Q: The target is a DUF883 domain-containing protein from Gemmatimonadota: MTMALLDRLKQELDRAGKAAQDAFDDGKTRLEAFRTRQLADKAAQALGYAVYRSKKSGGDLDAATYDRLRATLETHDTEAARLEAEIELRRQQAAASRGSPSTSAGGSAGSASDTYPNSPS

The starting binder is an antibody Fv: VH: QVQLVESGGGVVRPGRSLRLSCAASGFDFSLYEFNWVRQAPGKGLEWVAYIDAFGGNKYYRDSVKGRFTISRDDSKNTLYLQMNSLRTEDTAVYYCAREDLHVGPKPGSVFGIDVWGLGTTVTVSS VL: DIVMTQSPLSLSVTPGEPASISCRSSQSLVDRRGRNSLDWYLQKPGHSPQLLIYLASNRFSGVPDRFSGSGSGTEYTLKISRVEAEDVGVYYCMQSKTPHLTFGQGTKLEIK

Co-folded model of the target and the binder:
């Protein structure tokens, strides 16, 4: 086996190793987004039920409880949105790098990712 | 509260199979990824297998790839390890391990094994 | 696989004195977000391992502040400012940067 052939083989192994690492990192980011979105959804449910039950009893949710539940929701929703945007950016960059033909029918509106949709509360 | 309990260990001859189970309670199983980690008698910790929260991505240490299969059943809150073609070097205590994602006031989530089971013993001997 | 090397492998400490454990990796543990993918675990005698430090320097919930982690890249250190009797056990570093998680060999901490 020539030295040039050995060098080419090493380069292909290095590229395969980087691709495997990128796939693992992308998978971890998707898991992070999935968990963070689930936490946001649960926080939204907690806030929604707290508001609903207070109104049903003829009152308002006290400001301290509201502020705590809103802050929890905001923390998770903000982080989930950031992770979902990172996933979409990575997907776009991967498609451009492979030279994938772009679909030109209609403009893209909102998220094009397959991540979880934002749920209305 | 949060608990992982392994079962299914035993004494078997080389070439046989065992199936380990890990029953989870006290948390939402579907949100977490899991590992199996083993410890041979008098030895250190050795990672065996990983499964993500979706159940699609699985990774194995090279010495068990093709022989062991990690799986999960979210409806039963249970993690599994199917161990085929067992060898004497597979003798160990097997731990079920939950990977955790912590989101705090400072930026950054963290992955780390935060909950370990009590372990189940697998002995492979002639 | 990334090789994790701990030193010392055994440590005998007088109660109240500090302890320091090193962990070196064969490759950088910095992930693509710049985080050090290095955790520390303690396995007390007869028990399952427990998480002490995650991402090199963050104490896990309930871990006393006498435990601290530092380092980056390929060099990491766990310090115990004043060793107590309950700190006895085997300490492991672990990397999670790659799909194949790897542990250090362990450092056994004993009380003199």
């Amino acid at each position: 086996m020539t030295m040039a052939l050995l060098d080419r083989l090493k380069q292909e192994l290095d590229r395969a190793g980087k691709a495997a690492q990128d796939a693992f990192d992308d998978g971890k980011t998707r898991l992070e987004a999935f968990r963070t979105r689930q936490l946001a959804d649960k926080a939204a449910q907690a806030l929604g039920y707290a508001v609903y039950r207070s109104k049903k009893s003829g009152g308002d949710l006290d400001a301290a409880t509201y502020d705590r539940l809103r802050a929890t929701l905001e923390t998770h929703d903000t982080e989930a949105a950031r992770l979902e945007a990172e996933i979409e950016l990575r997907r776009q960059q991967a498609a451009a790098s492979r030279g994938s033909p772009s679909t030109s029918a209609g403009g893209s509106a909102g998220s094009a990712s397959d991540t979880y949709p934002n749920s209305p509360s | 509260q949060v608990q992982l309990v392994e079962s299914g260990g035993g004494v078997v001859r080389p070439g046989r199979s065992l199936r380990l189970s890990c029953a989870a309670s006290g948390f939402d199983f579907s949100l977490y990824e899991f590992n199996w980690v083993r410890q041979a008698p008098g030895k250190g910790l050795e990672w065996v297998a990983y499964i993500d929260a979706f159940g699609g991505n699985k990774y194995y240490r090279d010495s068990v790839k093709g022989r062991f299969t990690i799986s999960r059943d979210d409806s039963k809150n249970t993690l599994y390890l199917q161990m085929n073609s067992l060898r004497t070097e597979d003798t160990a205590v097997y731990y079920c391990a939950r990977e955790d994602l912590h989101v705090g006031p400072k930026p950054g989530s963290v992955f780390g094994i935060d909950v370990w089971g009590l372990g189940t013993t697998v002995t492979v001997s002639s | 696989d990334i090789v994790m090397t701990q030193s010392p492998l055994s440590l005998s400490v007088t109660p109240g004195e500090p302890a320091s454990i090193s962990c070196r990796s064969s490759q950088s543990l910095v992930d693509r977000r710049g985080r050090n993918s290095l955790d520390w675990y303690l396995q007390k005698p007869g028990h399952s391992p427990q998480l002490l430090i995650y991402l090199a320097s963050n104490r896990f919930s309930g871990v006393p502040d006498r435990f601290s982690g530092s380092g980056s890249g390929t060099e990491y250190t766990l310090k115990i400012s004043r060793v107590e009797a309950e700190d006895v056990g085997v300490y492991y570093c672990m990397q999670s940067k790659t799909p194949h998680l790897t542990f250090g060999q362990g450092t056994k901490l004993e009380i003199k």

A: Every structure and binding outcome here is a computed prediction, with no measurement behind it.

Q: I number each chain sequentially, writing H: for heavy, L: for light and no prefix for the target. If we make H:Y59V + L:T98W, do we lose affinity?

A: Yes, predicted affinity falls sharply. In the starting design, H:Y59 rests against F24, while L:T98 only grazes Q21 and F24. A bulky tryptophan may crowd that spot, but the candidate has no reliable pose to confirm it.

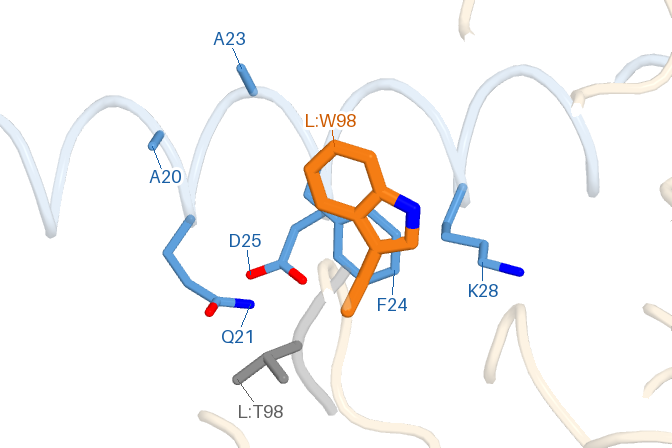
L:T98W is shown near Q21 and F24, with the old side chain gray, the new one orange and target residues blue. These views use one predicted model apiece and draw its polar contacts as dashes; some don't hold up in repeat predictions, and the text doesn't count them.

Q: Is H:A53F + L:K97H + L:P99M an upgrade?

A: No, a large predicted downgrade. Beforehand, H:A53 sits against L31, L:K97 makes a backbone hydrogen bond with Q21, and L:P99 meets F24. The new placement is uncertain, though larger side chains may fit poorly where compact alanine and proline already reach the target.

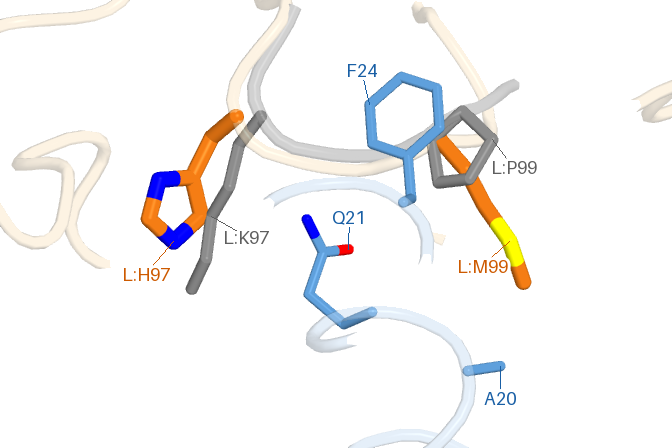
L:P99M + L:K97H appear beside A20, Q21 and F24.

Q: Tag the H:Y59D + H:S109G candidate with one of: better, worse, tie.

A: Tie, as modelled, so the start remains the incumbent. H:D59 gives up the packing on F24, and H:G109 loses serine's hydrogen bond to E32. The pose shifts and L:R32 loses its salt bridge to D26, but new bridges from L:R33 to E79 and L:R35 to E32 may compensate.

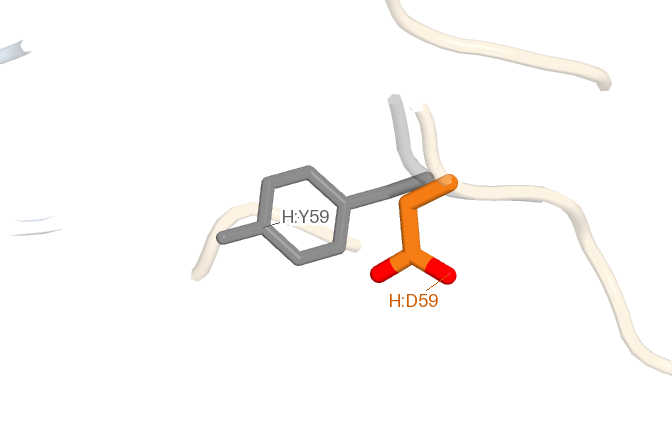
H:Y59D is shown with no target residue near enough to draw.

Q: Can I order H:D52W + L:P99L without worrying about losing binding?

A: No, binding is predicted to drop. H:D52 has no consistent target contact in the incumbent, whereas L:P99 lies against F24. Proline rings pair well with aromatic faces, so leucine may spoil that fit, but without a trustworthy pose the tryptophan is also a suspect.

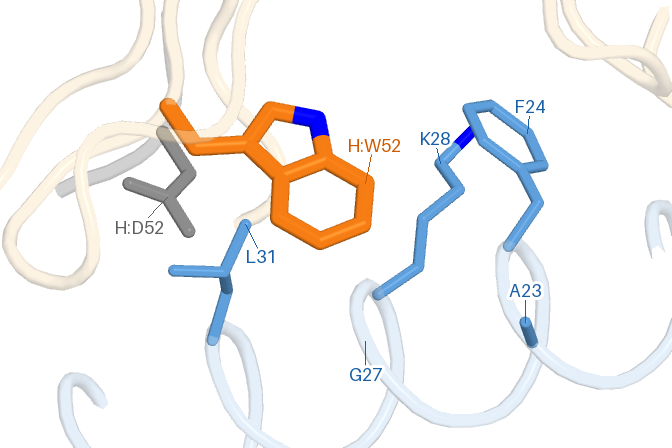
H:D52W is drawn with F24, G27, K28 and L31.

Q: Say we engineer H:D52S + H:F111L into the binder. Gain, loss, or no real change in binding?

A: A predicted gain, and this becomes the incumbent. Neither H:D52 nor H:S52 holds a steady contact, and H:L111 loses phenylalanine's packing against K28 and E32. The binder shifts, bringing H:V103 onto L39. That hydrophobic contact may help, but the changed residues' own contacts do not explain the gain.

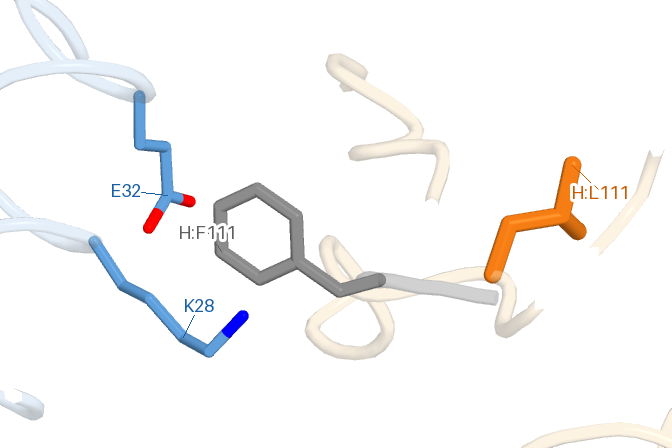
H:F111L appears next to K28 and E32.

Q: If we make H:L31F + H:G56Q, do we lose affinity?

A: Yes, computed affinity falls. H:F31 leans on F34 as the leucine does and adds a backbone hydrogen bond with R35, while neither H:G56 nor H:Q56 engages the target. The contacts leave the loss unexplained, though glycine may allow a loop shape that glutamine resists.

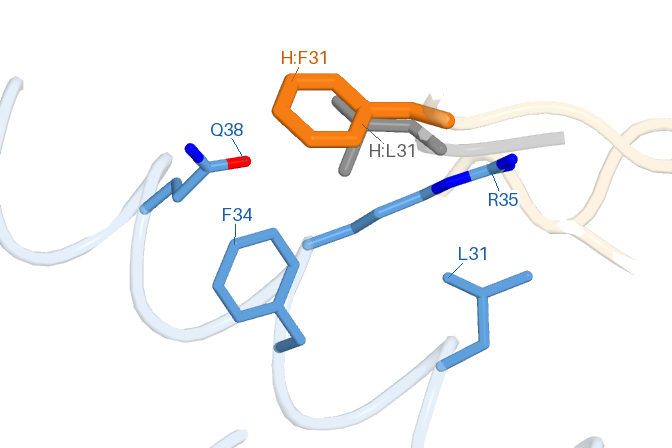
H:L31F is shown among the target's L31, F34, R35 and Q38.

Q: Is H:E33I + H:F54L an upgrade?

A: Yes, a predicted upgrade, and both changes carry forward. H:I33 gives up glutamate's salt bridge with K28 but still packs against K28 and L31. H:L54 touches L31 and F34, where phenylalanine touches F34 and N118. Isoleucine plausibly suits the nonpolar surface formed by L31 and the stem of K28, although the two changes are not separated.

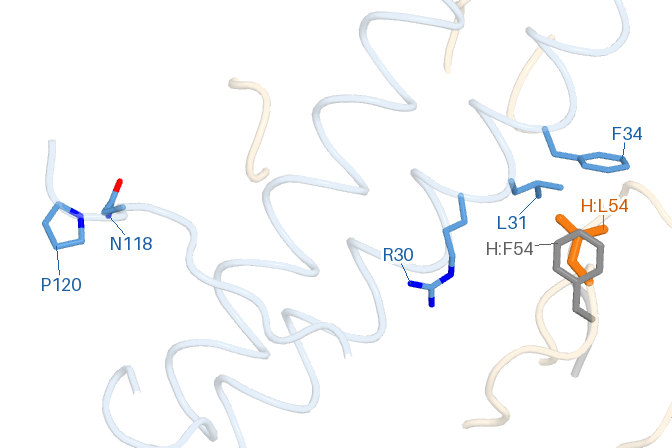
H:F54L is pictured with L31, F34 and N118.

Q: Tag H:Y32Q + H:V110G + H:L111F as better, worse or tie.

A: Better by prediction, making it the incumbent. The restored H:F111 covers K28, L31 and E32, where leucine has no steady contact. H:Q32 skims R35 as tyrosine does, and H:G110, like valine, stays off the target. In the shifted pose, H:S52 hydrogen-bonds to D114, H:A53 meets Y116, and H:L54 leaves L31 and F34 for Y116. Both the aromatic packing and the hold on this target loop may contribute.

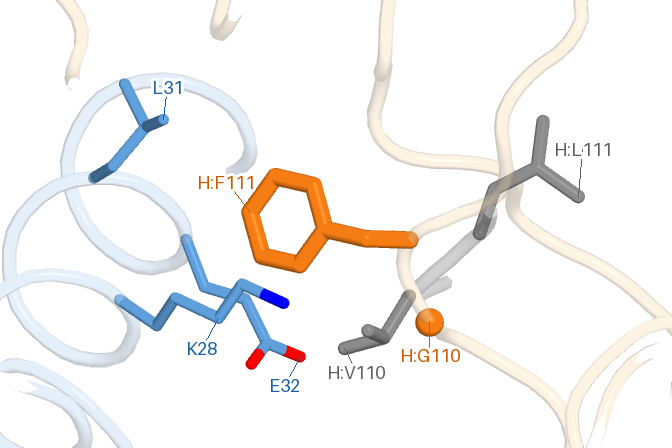
H:L111F + H:V110G are drawn alongside K28, L31 and E32.

Q: Can I order H:Q32Y + H:L54F + L:S37Y without worrying about losing binding?

A: No, expect a steep drop. In the incumbent, H:Q32 brushes R35, H:L54 rests on Y116 and L:S37 has no stable target contact. The candidate cannot be placed confidently. Both heavy-chain changes restore starting residues, which casts suspicion on the bulk of L:Y37 without isolating it.

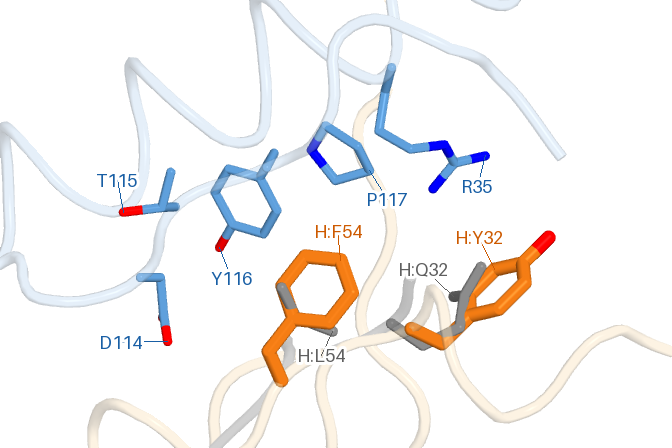
H:L54F + H:Q32Y appear with R35, D114 and Y116.

Q: Say we build in H:N57Y + L:P99D. Gain, loss, or no real change?

A: A large predicted loss, with no dependable pose. H:N57 lightly touches A23, G27 and the loop from S111 to D114, so tyrosine may lack room. Aspartate in place of L:P99 would put a charge where a nonpolar ring meets F24. Either could be responsible.

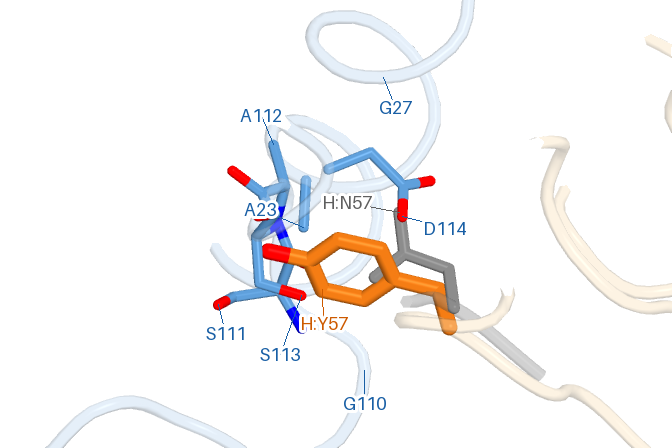
H:N57Y is shown near A23, G27 and the stretch from G110 to D114.

Q: If we make H:Y50F + L:S96G, do we lose affinity?

A: No, predicted affinity is kept, and the incumbent stays. H:F50 preserves tyrosine's packing against F24 and K28, suggesting that the ring matters more than the hydroxyl. L:G96 grazes the same pair, as serine does. New backbone hydrogen bonds from H:A53 and H:L54 to D114 bring no clear advantage.

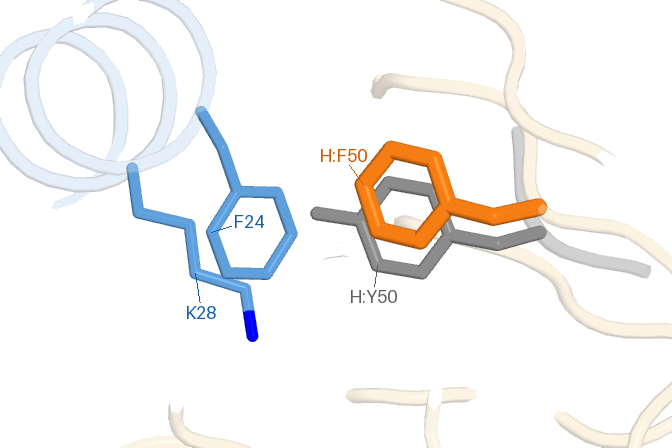
H:Y50F is pictured beside F24 and K28.

Q: Is H:G56D + H:F111N an upgrade?

A: No, a modelled downgrade. H:D56 loses glycine's backbone hydrogen bonds with S113 and D114, and the links from H:S52 to D114 and H:A53 to Y116 go too. Small, polar H:N111 scarcely reaches K28, whereas phenylalanine spans K28, L31 and E32. Damage at either patch could account for the result.

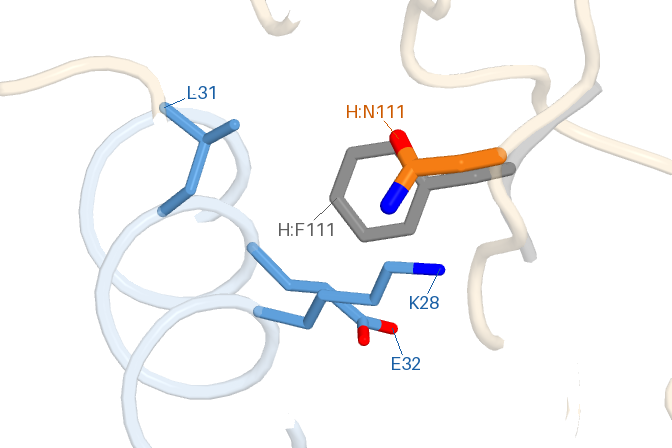
H:F111N is drawn with K28, L31 and E32.

Q: Tag H:L54F + H:G55E + L:R32Y as better, worse or tie.

A: A predicted tie, so none is adopted. H:F54 trades Y116 for L31 and F34, and H:E55 forms a salt bridge with R30 where glycine merely brushes D114. L:Y32 keeps the hydrogen bond to T29 and removes a positive charge near R90, but forfeits the bridge to D26. With hydrogen bonds to D114 also lost, gains and losses seem to cancel.

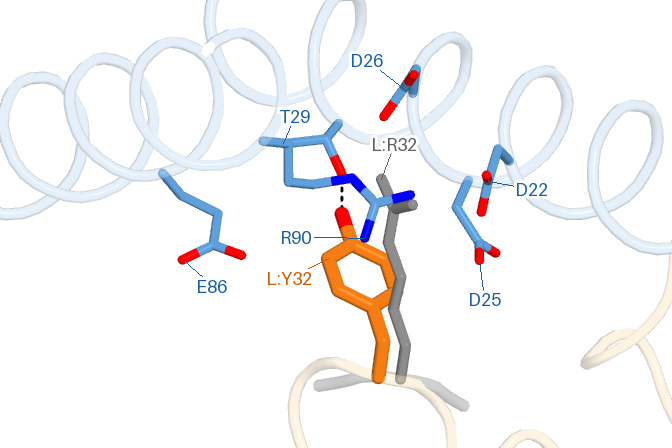
L:R32Y appears among D25, D26, T29 and R90.

Q: Can I order H:Q32Y + H:I33G + H:L54F without worrying about losing binding?

A: No, predicted binding drops heavily. Glycine removes the side chain that H:I33 sets against K28 and L31, possibly leaving a gap and loosening the loop. The other changes affect a faint contact with R35 and the packing on Y116, and no reliable pose is available to apportion the loss.

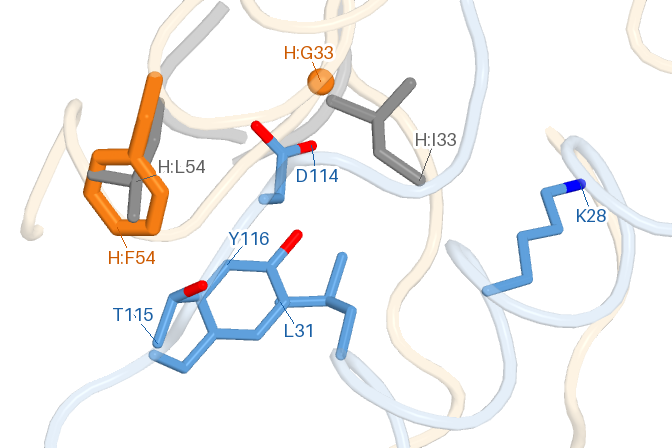
H:L54F + H:I33G are shown with K28, L31 and Y116.

Q: Say we introduce H:S52Y + H:D100Y. Gain, loss, or no real change?

A: A large computed loss. H:Y52 exchanges serine's hydrogen bond to D114 for one to the F24 backbone and lies against G27 and K28. H:I33 and H:Y50 lose their packing on K28, perhaps displaced by the new ring, and H:A53 leaves Y116. H:Y100 still hydrogen-bonds to R35 but cannot supply aspartate's salt bridge.

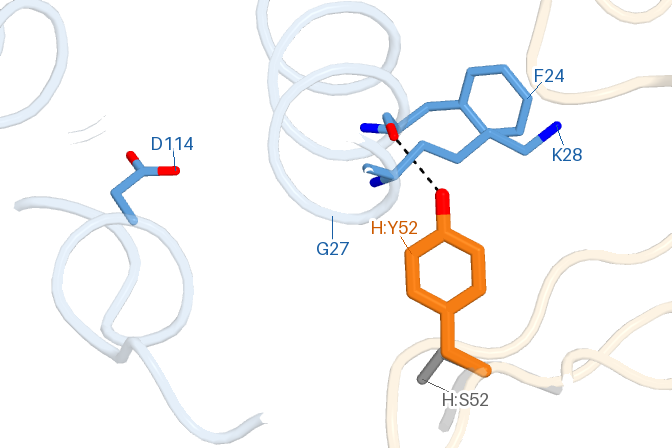
H:S52Y is pictured with F24, G27, K28 and D114.

Q: If we make H:I33Y + H:L54Y, do we lose affinity?

A: Yes, modelled affinity falls a long way. H:Y33 still contacts K28 and L31, but H:Y54 leaves Y116 and only skims F34. H:S52, H:A53 and H:G56 lose contacts with D114 or Y116, while H:Y50 gains a hydrogen bond to K28. An earlier tie sheds those same loop contacts, so crowding by the larger rings may add to the cost.

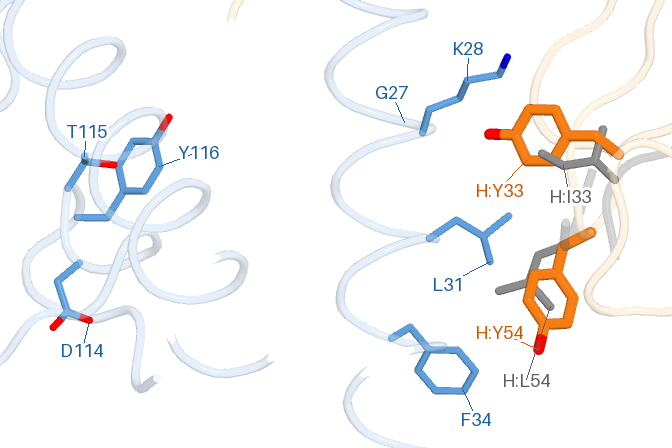
H:I33Y + H:L54Y appear near K28, L31, F34 and Y116.

Q: Is H:L54R + L:S96N an upgrade?

A: No, more of a predicted sidegrade, and the incumbent stands. H:R54 keeps leucine's packing on Y116, plausibly through its long stem, and hydrogen-bonds to the T115 backbone. L:N96 turns a glancing contact with K28 into a hydrogen bond. Such bonds may do little more than repay the cost of removing water from polar groups.

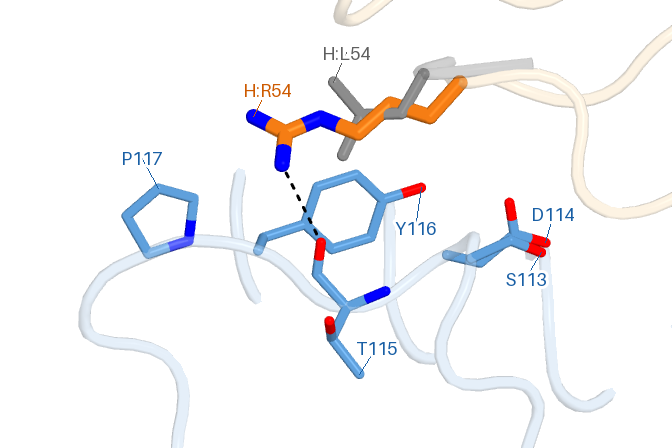
H:L54R is drawn beside D114, T115 and Y116.

Q: Which design comes out best overall?

A: The one carrying H:Y32Q + H:E33I + H:D52S + H:F54L + H:V110G, with H:F111 back as it starts. It is predicted to bind far better than the starting design, with moderate confidence in the interface.

Its sequence is: VH: QVQLVESGGGVVRPGRSLRLSCAASGFDFSLQIFNWVRQAPGKGLEWVAYISALGGNKYYRDSVKGRFTISRDDSKNTLYLQMNSLRTEDTAVYYCAREDLHVGPKPGSGFGIDVWGLGTTVTVSS VL: DIVMTQSPLSLSVTPGEPASISCRSSQSLVDRRGRNSLDWYLQKPGHSPQLLIYLASNRFSGVPDRFSGSGSGTEYTLKISRVEAEDVGVYYCMQSKTPHLTFGQGTKLEIK

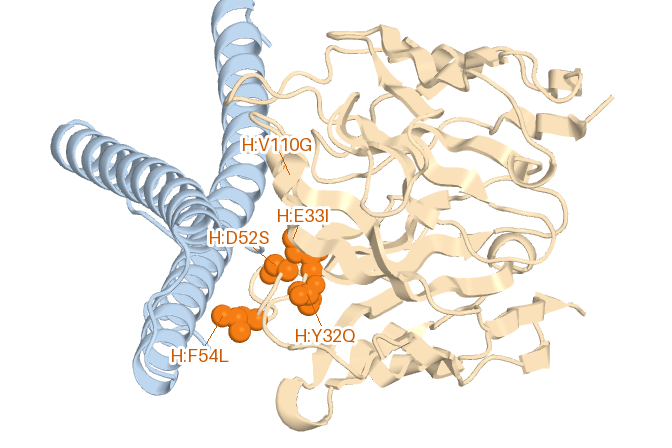
The whole complex shows the target in pale blue and the binder in pale orange, with side chains that differ from the start as orange spheres.

Q: What does this target want from a binder?

A: The predictions favor nonpolar cover along the helix that carries F24, K28, L31 and F34. That means an aliphatic H:I33, rings at H:Y50 and H:F111, leucine at H:L31, and L:P99 against F24. Complementary charges surround this patch: H:E99 pairs with K28, H:D100 with R35, L:R32 with D26, L:R33 with E32 and E86, and L:R35 with E32. Small residues at H:S52, H:A53 and H:G56 appear to let the binder meet the target loop from S113 to Y116.

There is some latitude, since candidates with H:Y50F, L:R32Y, H:L54F or H:L54R can tie. The predictions disfavor candidates that replace L:P99, put large aromatics at H:S52, H:A53 or H:N57, swap H:I33 for glycine or tyrosine, or remove the charge of H:D100. Because every candidate combines changes, these preferences for individual positions remain inferences.